A leucine on one of the target's helices sits at the heart of this binding site, ringed by side chains of the starting nanobody. The target is an anti-sigma factor antagonist from an unclassified Rhodococcus. Every structure and outcome here is a model's prediction, and none has been checked by experiment.

Target sequence: MNRNHDTRSVEVTTARDGSVLIVSVRGDLDLDSTPMLTAALDRALSQTMPSAVIVDLTEVAFLSSTGMTALIDTHRRIGALAVVSNGPATTRPLMLVGLDEMLSLHADLDTALAAVSS

Starting nanobody: QVQLVETGGGLVQAGGSLRLSCATSGFTISGKILGWYRQAPGKERELVASIITDDTTLYADSVKGRFTISRDNAKNTISLEMNSLKPDDTAVYYCNILDFYRGYVENWGQGTQVTVSS

Structure prediction before any mutation:
Amino acid sequence: MNRNHDTRSVEVTTARDGSVLIVSVRGDLDLDSTPMLTAALDRALSQTMPSAVIVDLTEVAFLSSTGMTALIDTHRRIGALAVVSNGPATTRPLMLVGLDEMLSLHADLDTALAAVSS
Amino acid sequence: QVQLVETGGGLVQAGGSLRLSCATSGFTISGKILGWYRQAPGKERELVASIITDDTTLYADSVKGRFTISRDNAKNTISLEMNSLKPDDTAVYYCNILDFYRGYVENWGQGTQVTVSS
Repeated sequence: MNRNHDTRSVEVTTARDGSVLIVSVRGDLDLDSTPMLTAALDRALSQTMPSAVIVDLTEVAFLSSTGMTALIDTHRRIGALAVVSNGPATTRPLMLVGLDEMLSLHADLDTALAAVSS
Repeated sequence: QVQLVETGGGLVQAGGSLRLSCATSGFTISGKILGWYRQAPGKERELVASIITDDTTLYADSVKGRFTISRDNAKNTISLEMNSLKPDDTAVYYCNILDFYRGYVENWGQGTQVTVSS
């Protein structure tokens, strides 16, 4: 199995905590795998529109510019987005390009939940 | 061998304009995340502007409405148009190109001095 360039190597799961949609990503977010995130969001948003979305990147091993574009597009669709990021593959790149404020970066899920519930 | 050369700095009076240019060699800028940063004496380097996608440019609040970042993929150059300059804009300006295809690689030039007199 070649997970680096196989869209089936990324794992996207969704859950709801009240009106907040939590989208958890495991693996690589690159050109080949990012459509799995987009598809999961499309399915969840077509059901009941959440009050906020949290994208949890704590198990993401690689975040490409394509993955960053998907996060920006999610922000534009929802308006109330937070991102959980605490690893070297995600936090430094997001801060360096200036996405930390737009995406509302938090080190853990509990702080992200608190921020979007205020 | 990757090289970045910033040009266009200089001394200008408050209210004036400058256009910075960043010539790149050793790789192409197409498909990459691009940024201009600045560092004033005794301060940390800060983001001025970034291009993340064709649809997404980010600006520091202190420069919004006055600065414009752009790229020319054919010429392999990145530009920063600076209008309505203020003494607080005095800094060394750096361009950076972030390559996130297989991980991120930070590419820094030597910078160009911008001095805005009151």

Numbering is sequential along each chain, with no antibody scheme. That leucine is target L96, met by binder Y37, L98, E106 and W108. The site also takes in the target's nonpolar M68, I72, P93, V97 and L99, polar S64, S65 and T69, and charged R76 and R92. Mutations always belong to the binder, and each mutant is built on and compared with the working design, the best so far.

## Mutant 1

T56Y + Y101M + R102Y leaves predicted affinity about the same. In CDR2, T56 hydrogen-bonds to target R76, whereas tyrosine lies against target I72, R76 and M102, perhaps an even trade of a polar bond for packing. In CDR3, Y101 and R102 only graze target F62, and their replacements make no lasting contact. The starting nanobody remains the working design.

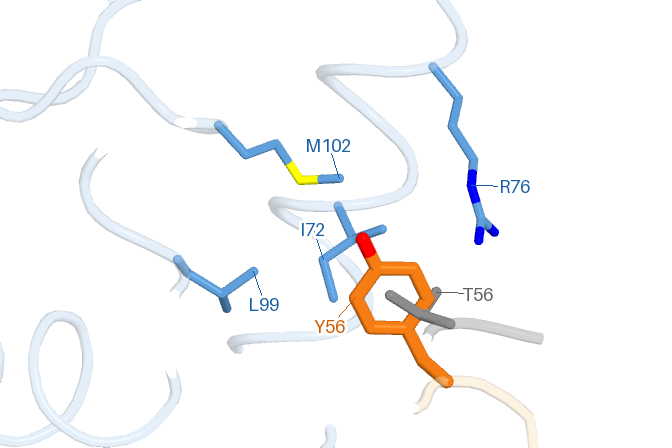
T56Y beside target I72, R76, L99 and M102, with the old side chain gray, the new one orange and target residues blue. Here and below, any dashes link polar atoms that lie close in one sampled model; the description keeps to bonds found in a majority of the models.

## Mutant 2

I52N + R102K is a far poorer predicted binder. CDR2's I52 rests on a hydrophobic patch formed by target I72, V97 and L99, and the mutant has no reliable pose. Since R102K conserves the charge at a peripheral position, the likelier cause is asparagine, whose amide would shed water without finding good partners on that patch.

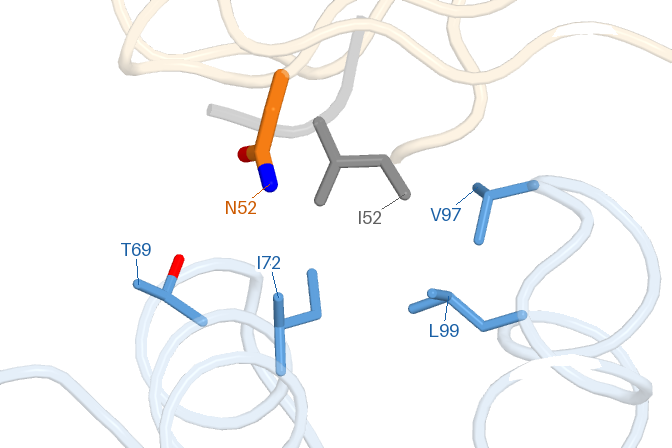
I52N, laid onto the earlier design's pose, near target T69, I72, V97 and L99.

## Mutant 3

I52V + G103R + E106N scores level with the working design. Valine keeps target I72 and L99 but loses V97, while binder position 103 still only brushes target F62. N106 gives up the glutamate's salt bridge to target R92 and its packing on L96. The pose also shifts: binder L98 moves from target L96 to M68 and P93, and binder D99 bonds to the backbone of target S65. These gains may offset the losses, but the mutant is not kept.

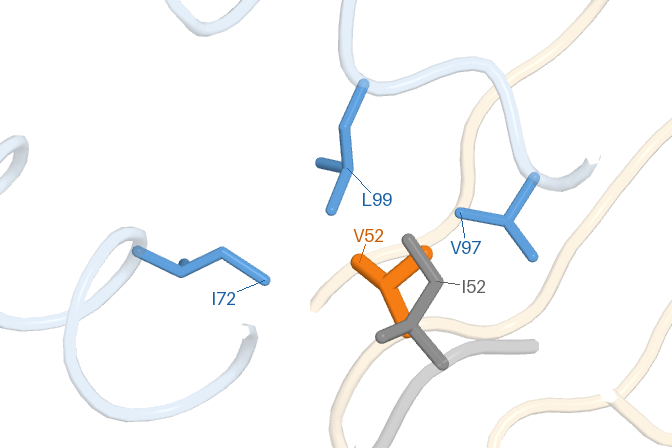
I52V with target I72, V97 and L99.

## Mutant 4

With I52V + Y101I, computed binding hardly moves. Here valine retains only target I72, I101 skims target F62 as the tyrosine did, and binder F100 picks up target S65. Position 52 seems able to spare a carbon if it stays hydrophobic. The working design is unchanged.

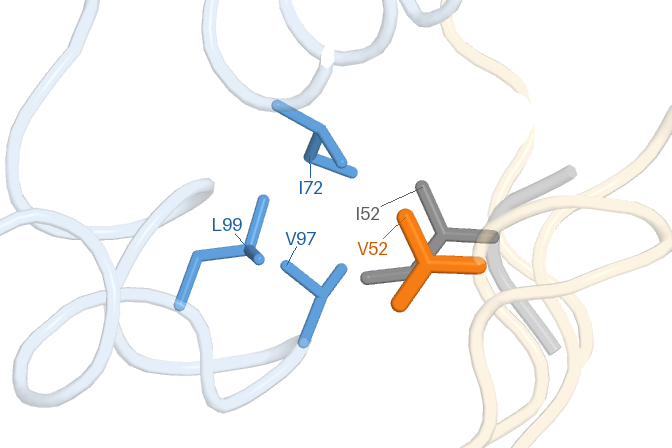
I52V alongside target I72, V97 and L99.

## Mutant 5

L98G + R102W is predicted to bind much worse. Binder L98, in CDR3, sits against target L96, and the model cannot place the mutant with confidence. Glycine removes that leucine-to-leucine contact and may loosen the loop. This is a plausible cause, though the bulky tryptophan at 102 could contribute.

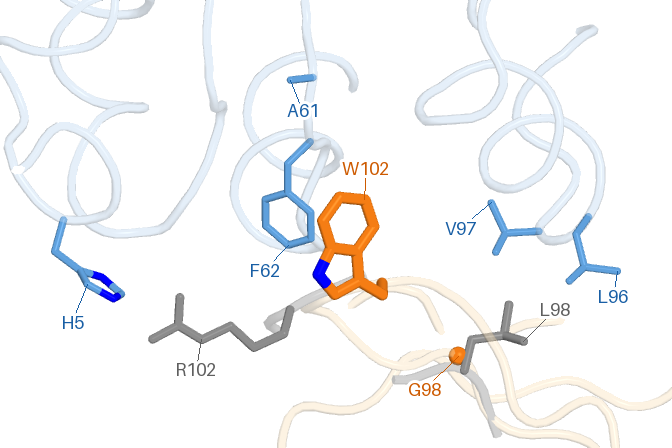
L98G + R102W, laid onto the earlier design's pose, with target H5, A61, F62, L96 and V97.

## Mutant 6

For S50D + Y101W + R102S, computed binding goes down sharply. S50, in CDR2, hydrogen-bonds to the backbone of target V97, and no trustworthy pose emerges after the change. Aspartate is the main suspect, since positions 101 and 102 have accepted other residues. It normally cannot donate a hydrogen bond as serine can, and its charge would lie beside nonpolar surface.

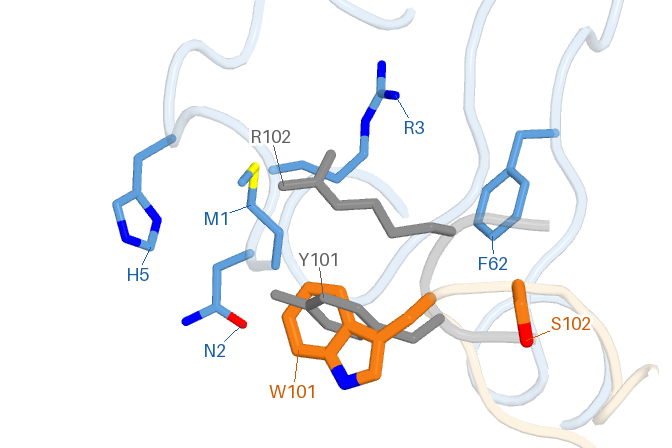
Y101W + R102S with target M1, N2, R3, H5 and F62.

## Mutant 7

T53S + R102D + Y104D makes no real difference to predicted affinity. Losing a methyl group leaves CDR2's S53 with only a light touch on target T69, and D102 has no stable partner. CDR3's Y104 lies on target R92 and P93; aspartate leaves the proline but forms a salt bridge with the arginine. Binder Y101 also settles on target F62, while E106 slips off target L96. The exchanges appear to cancel, and none is carried forward.

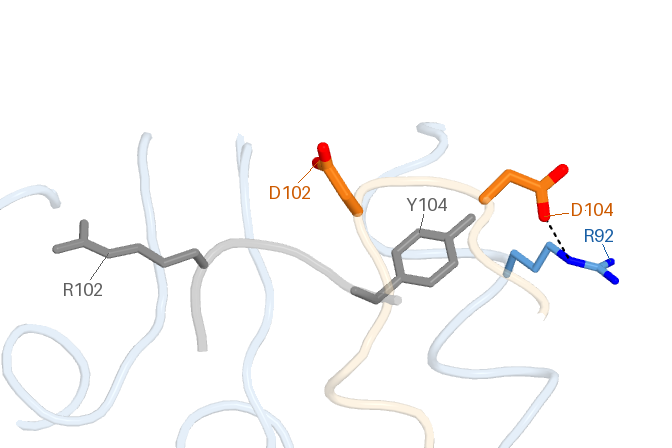
R102D + Y104D and target R92, with the old binder laid onto the new pose.

## Mutant 8

L98V is a poorer predicted binder. Leucine packs against target L96, which the shorter valine scarcely reaches. As a lone mutation, this is clean evidence that position 98 matters, and it supports the suspicion about L98G. Hydrophobic character alone is apparently not enough here: the side chain also needs length.

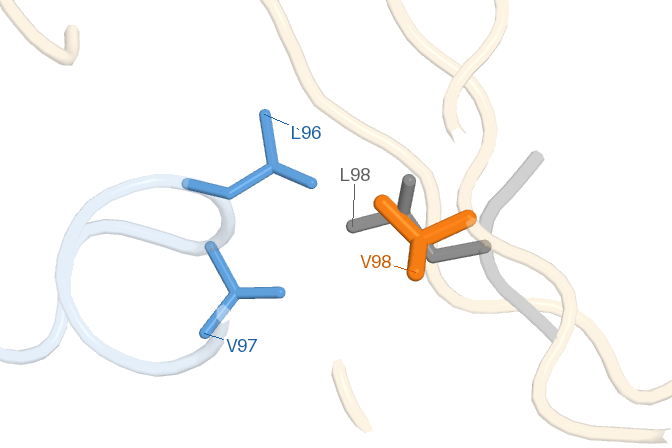
L98V next to target L96 and V97.

## Mutant 9

Y104H scores about the same as the working design. Histidine lets go of target R92 and P93, but its neighbours adjust. Binder F100 reaches target L96, and binder R102 packs on target F62 and forms a salt bridge with target D28. An unchanged outcome can therefore conceal a rearranged interface. The working design keeps its tyrosine.

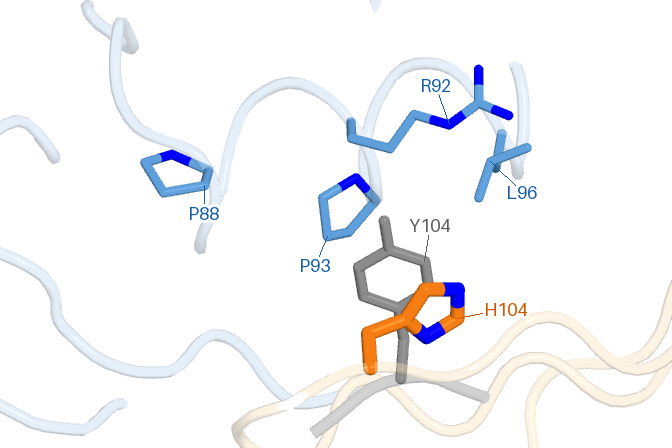
Y104H near target P88, R92, P93 and L96.

## Mutant 10

With Y104R, predicted affinity is lower. Arginine preserves the tyrosine's contact with target P93 but loses the one with R92. Histidine loses both without a net penalty, so lost packing is an incomplete explanation. More likely, a positive charge is unwelcome beside target R92, and no new contacts appear to make up for it.

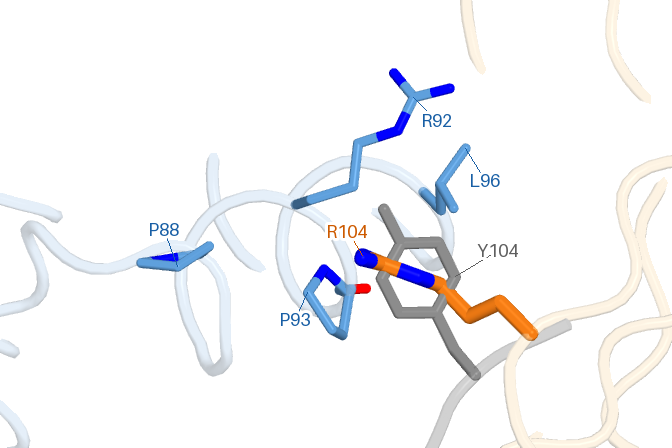
Y104R near target P88, R92, P93 and L96.

## Mutant 11

S50H scores below the working design. Histidine keeps serine's hydrogen bond to the backbone of target V97 and adds packing on that residue. However, the binder's framework Y37 stops packing on target L96. The ring may be too bulky for this spot, gaining a local contact at a neighbour's expense.

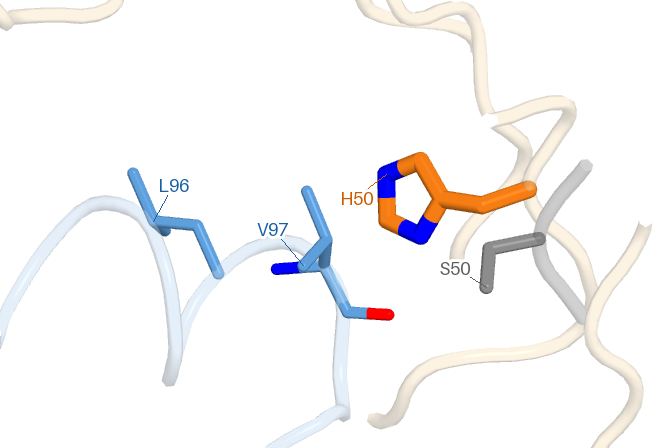
S50H beside target L96 and V97.

## Mutant 12

I52D + R102Y is predicted to bind far worse. The packing of I52 on target I72, V97 and L99 gives way to a complex with no dependable pose. R102Y was tolerated in mutant 1, which points to the aspartate. Burying a charge against hydrocarbon is costly, and the result echoes I52N.

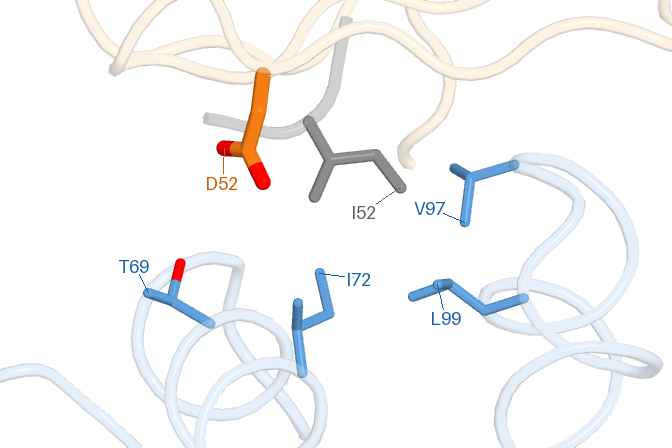
I52D, laid onto the earlier design's pose, near target T69, I72, V97 and L99.

## Mutant 13

I33V is a better predicted binder. In CDR1, isoleucine touches target S65, M68 and V97, while valine keeps S65 and V97 and releases M68. That loss does not itself explain the gain, though a smaller side chain may relieve crowding and let nearby residues settle. This mutant becomes the working design.

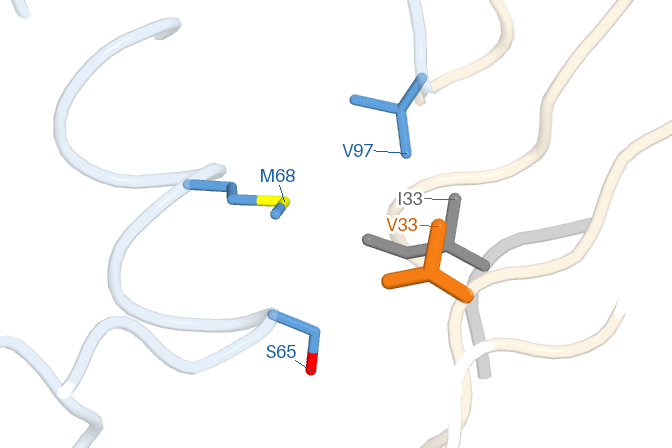
I33V with target S65, M68 and V97.

## Mutant 14

Computed binding goes up with T56I + F100E + Y104W. In the working design, T56 now only grazes target I72 and R76, and isoleucine instead packs on T69. CDR3's F100 spreads across target F62, L63, S64, S65 and M68. Glutamate covers less ground but hydrogen-bonds to both the side chain and backbone of S65, partners well suited to a carboxylate.

Y104 rests on target R92 and P93, whereas the larger tryptophan covers S64, M68, P93 and V97. It also hydrogen-bonds to the backbone of target L63 and, through its own backbone, to R92. Binder G103 adds a backbone bond to that arginine, and Y101 meets target F62. Meanwhile, binder V33 leaves target S65 and V97, and Y37 loses its packing on L96.

Tryptophan seems to take over nonpolar surface while glutamate satisfies polar groups, but no mutation can be credited separately. All three enter the working design.

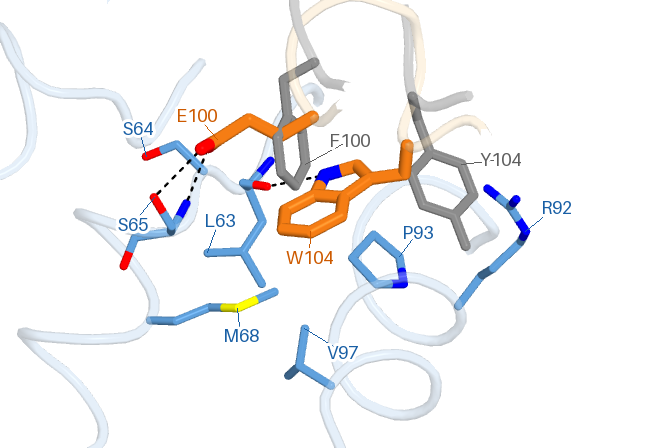
F100E + Y104W among target L63, S64, S65, M68, R92, P93 and V97.

## Mutant 15

I52S + L58H scores far below the working design. By now I52 lies on target S65 and V97, and CDR2's L58 lies on target L99. With both replaced, the pose is uncertain. Each mutation makes a hydrophobic contact more polar, so either could be responsible, although I52S fits the pattern of I52N and I52D.

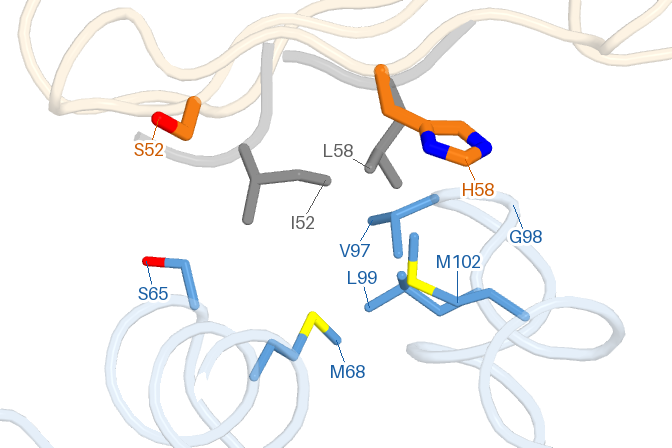
I52S + L58H, laid onto the earlier design's pose, with target S65, M68, V97, G98, L99 and M102.

## Mutant 16

Predicted affinity is higher with S50N + V105A. In the working design, S50 makes only glancing contact with target V97. Asparagine restores the hydrogen bond to its backbone and packs against it, plausibly because the amide reaches farther than serine without histidine's bulk or aspartate's charge. Binder I56 also gains target I72, and W104 gains S65. CDR3 position 105 has no consistent contact before or after, though alanine could act through loop shape. Both mutations join the working design.

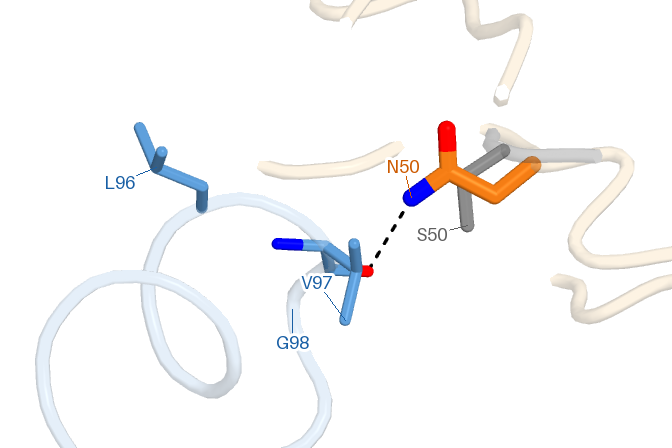
S50N beside target L96, V97 and G98.

## Mutant 17

N50F + L58S + L98M is a much poorer predicted binder. Phenylalanine packs on target V97 and L99 but cannot make asparagine's backbone hydrogen bond. Binder L58 covers target I72 and L99, while serine merely brushes target M102. Methionine at binder position 98 keeps target L96 and adds V97, making it the least obvious culprit. Elsewhere, binder T53 loses target S65 and T69, and W104 loses V97. The CDR2 mutations probably unseat that loop, and the working design stands.

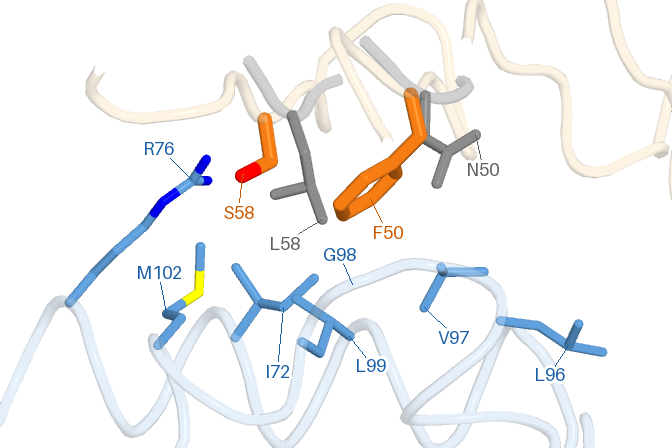
N50F + L58S with target I72, R76, L96, V97, G98, L99 and M102.

## What the target asks of a binder

The overall best is mutant 16, carrying I33V + S50N + T56I + F100E + Y104W + V105A. It is predicted to bind far better than the starting nanobody, with a confidently modelled interface.

Final nanobody: QVQLVETGGGLVQAGGSLRLSCATSGFTISGKVLGWYRQAPGKERELVANIITDDITLYADSVKGRFTISRDNAKNTISLEMNSLKPDDTAVYYCNILDEYRGWAENWGQGTQVTVSS

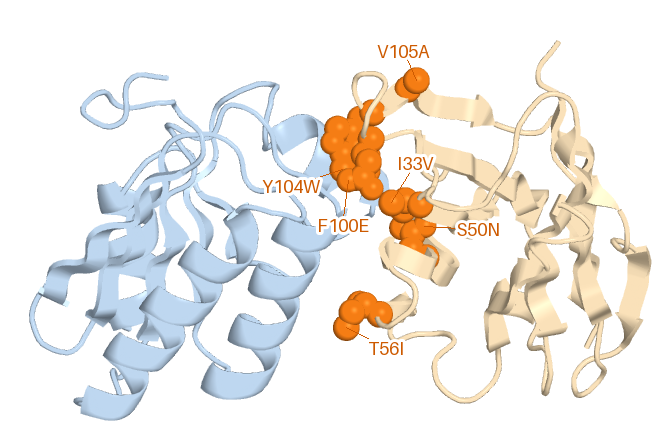
The whole final complex, with the target pale blue, the binder pale orange and side chains that differ from the start as orange spheres.

The predictions favor hydrophobic cover for the target's nonpolar surface. That means isoleucine or valine at binder position 52, isoleucine at 56 against target T69 and I72, leucine at 58 against target I72 and L99, and a side chain at 98 long enough to reach target L96. At 33, valine is preferred to isoleucine.

They also favor well-placed hydrogen bonds: binder Y37 to the backbone of target L96, and a modest, neutral donor such as N50 to that of V97. In CDR3, the preferred combination puts glutamate at 100 against target S65 and tryptophan at 104 across target M68, P93 and V97. Binder E106 pairs with target R92, although one mutant scores as well without that bridge. Positions 101 and 102 appear more permissive.

The changes to avoid, on these predictions, are polar or charged residues at 52, a shortened side chain at 98, a positive charge at 104 and, less certainly, rings or acids at 50 and polar residues at 58.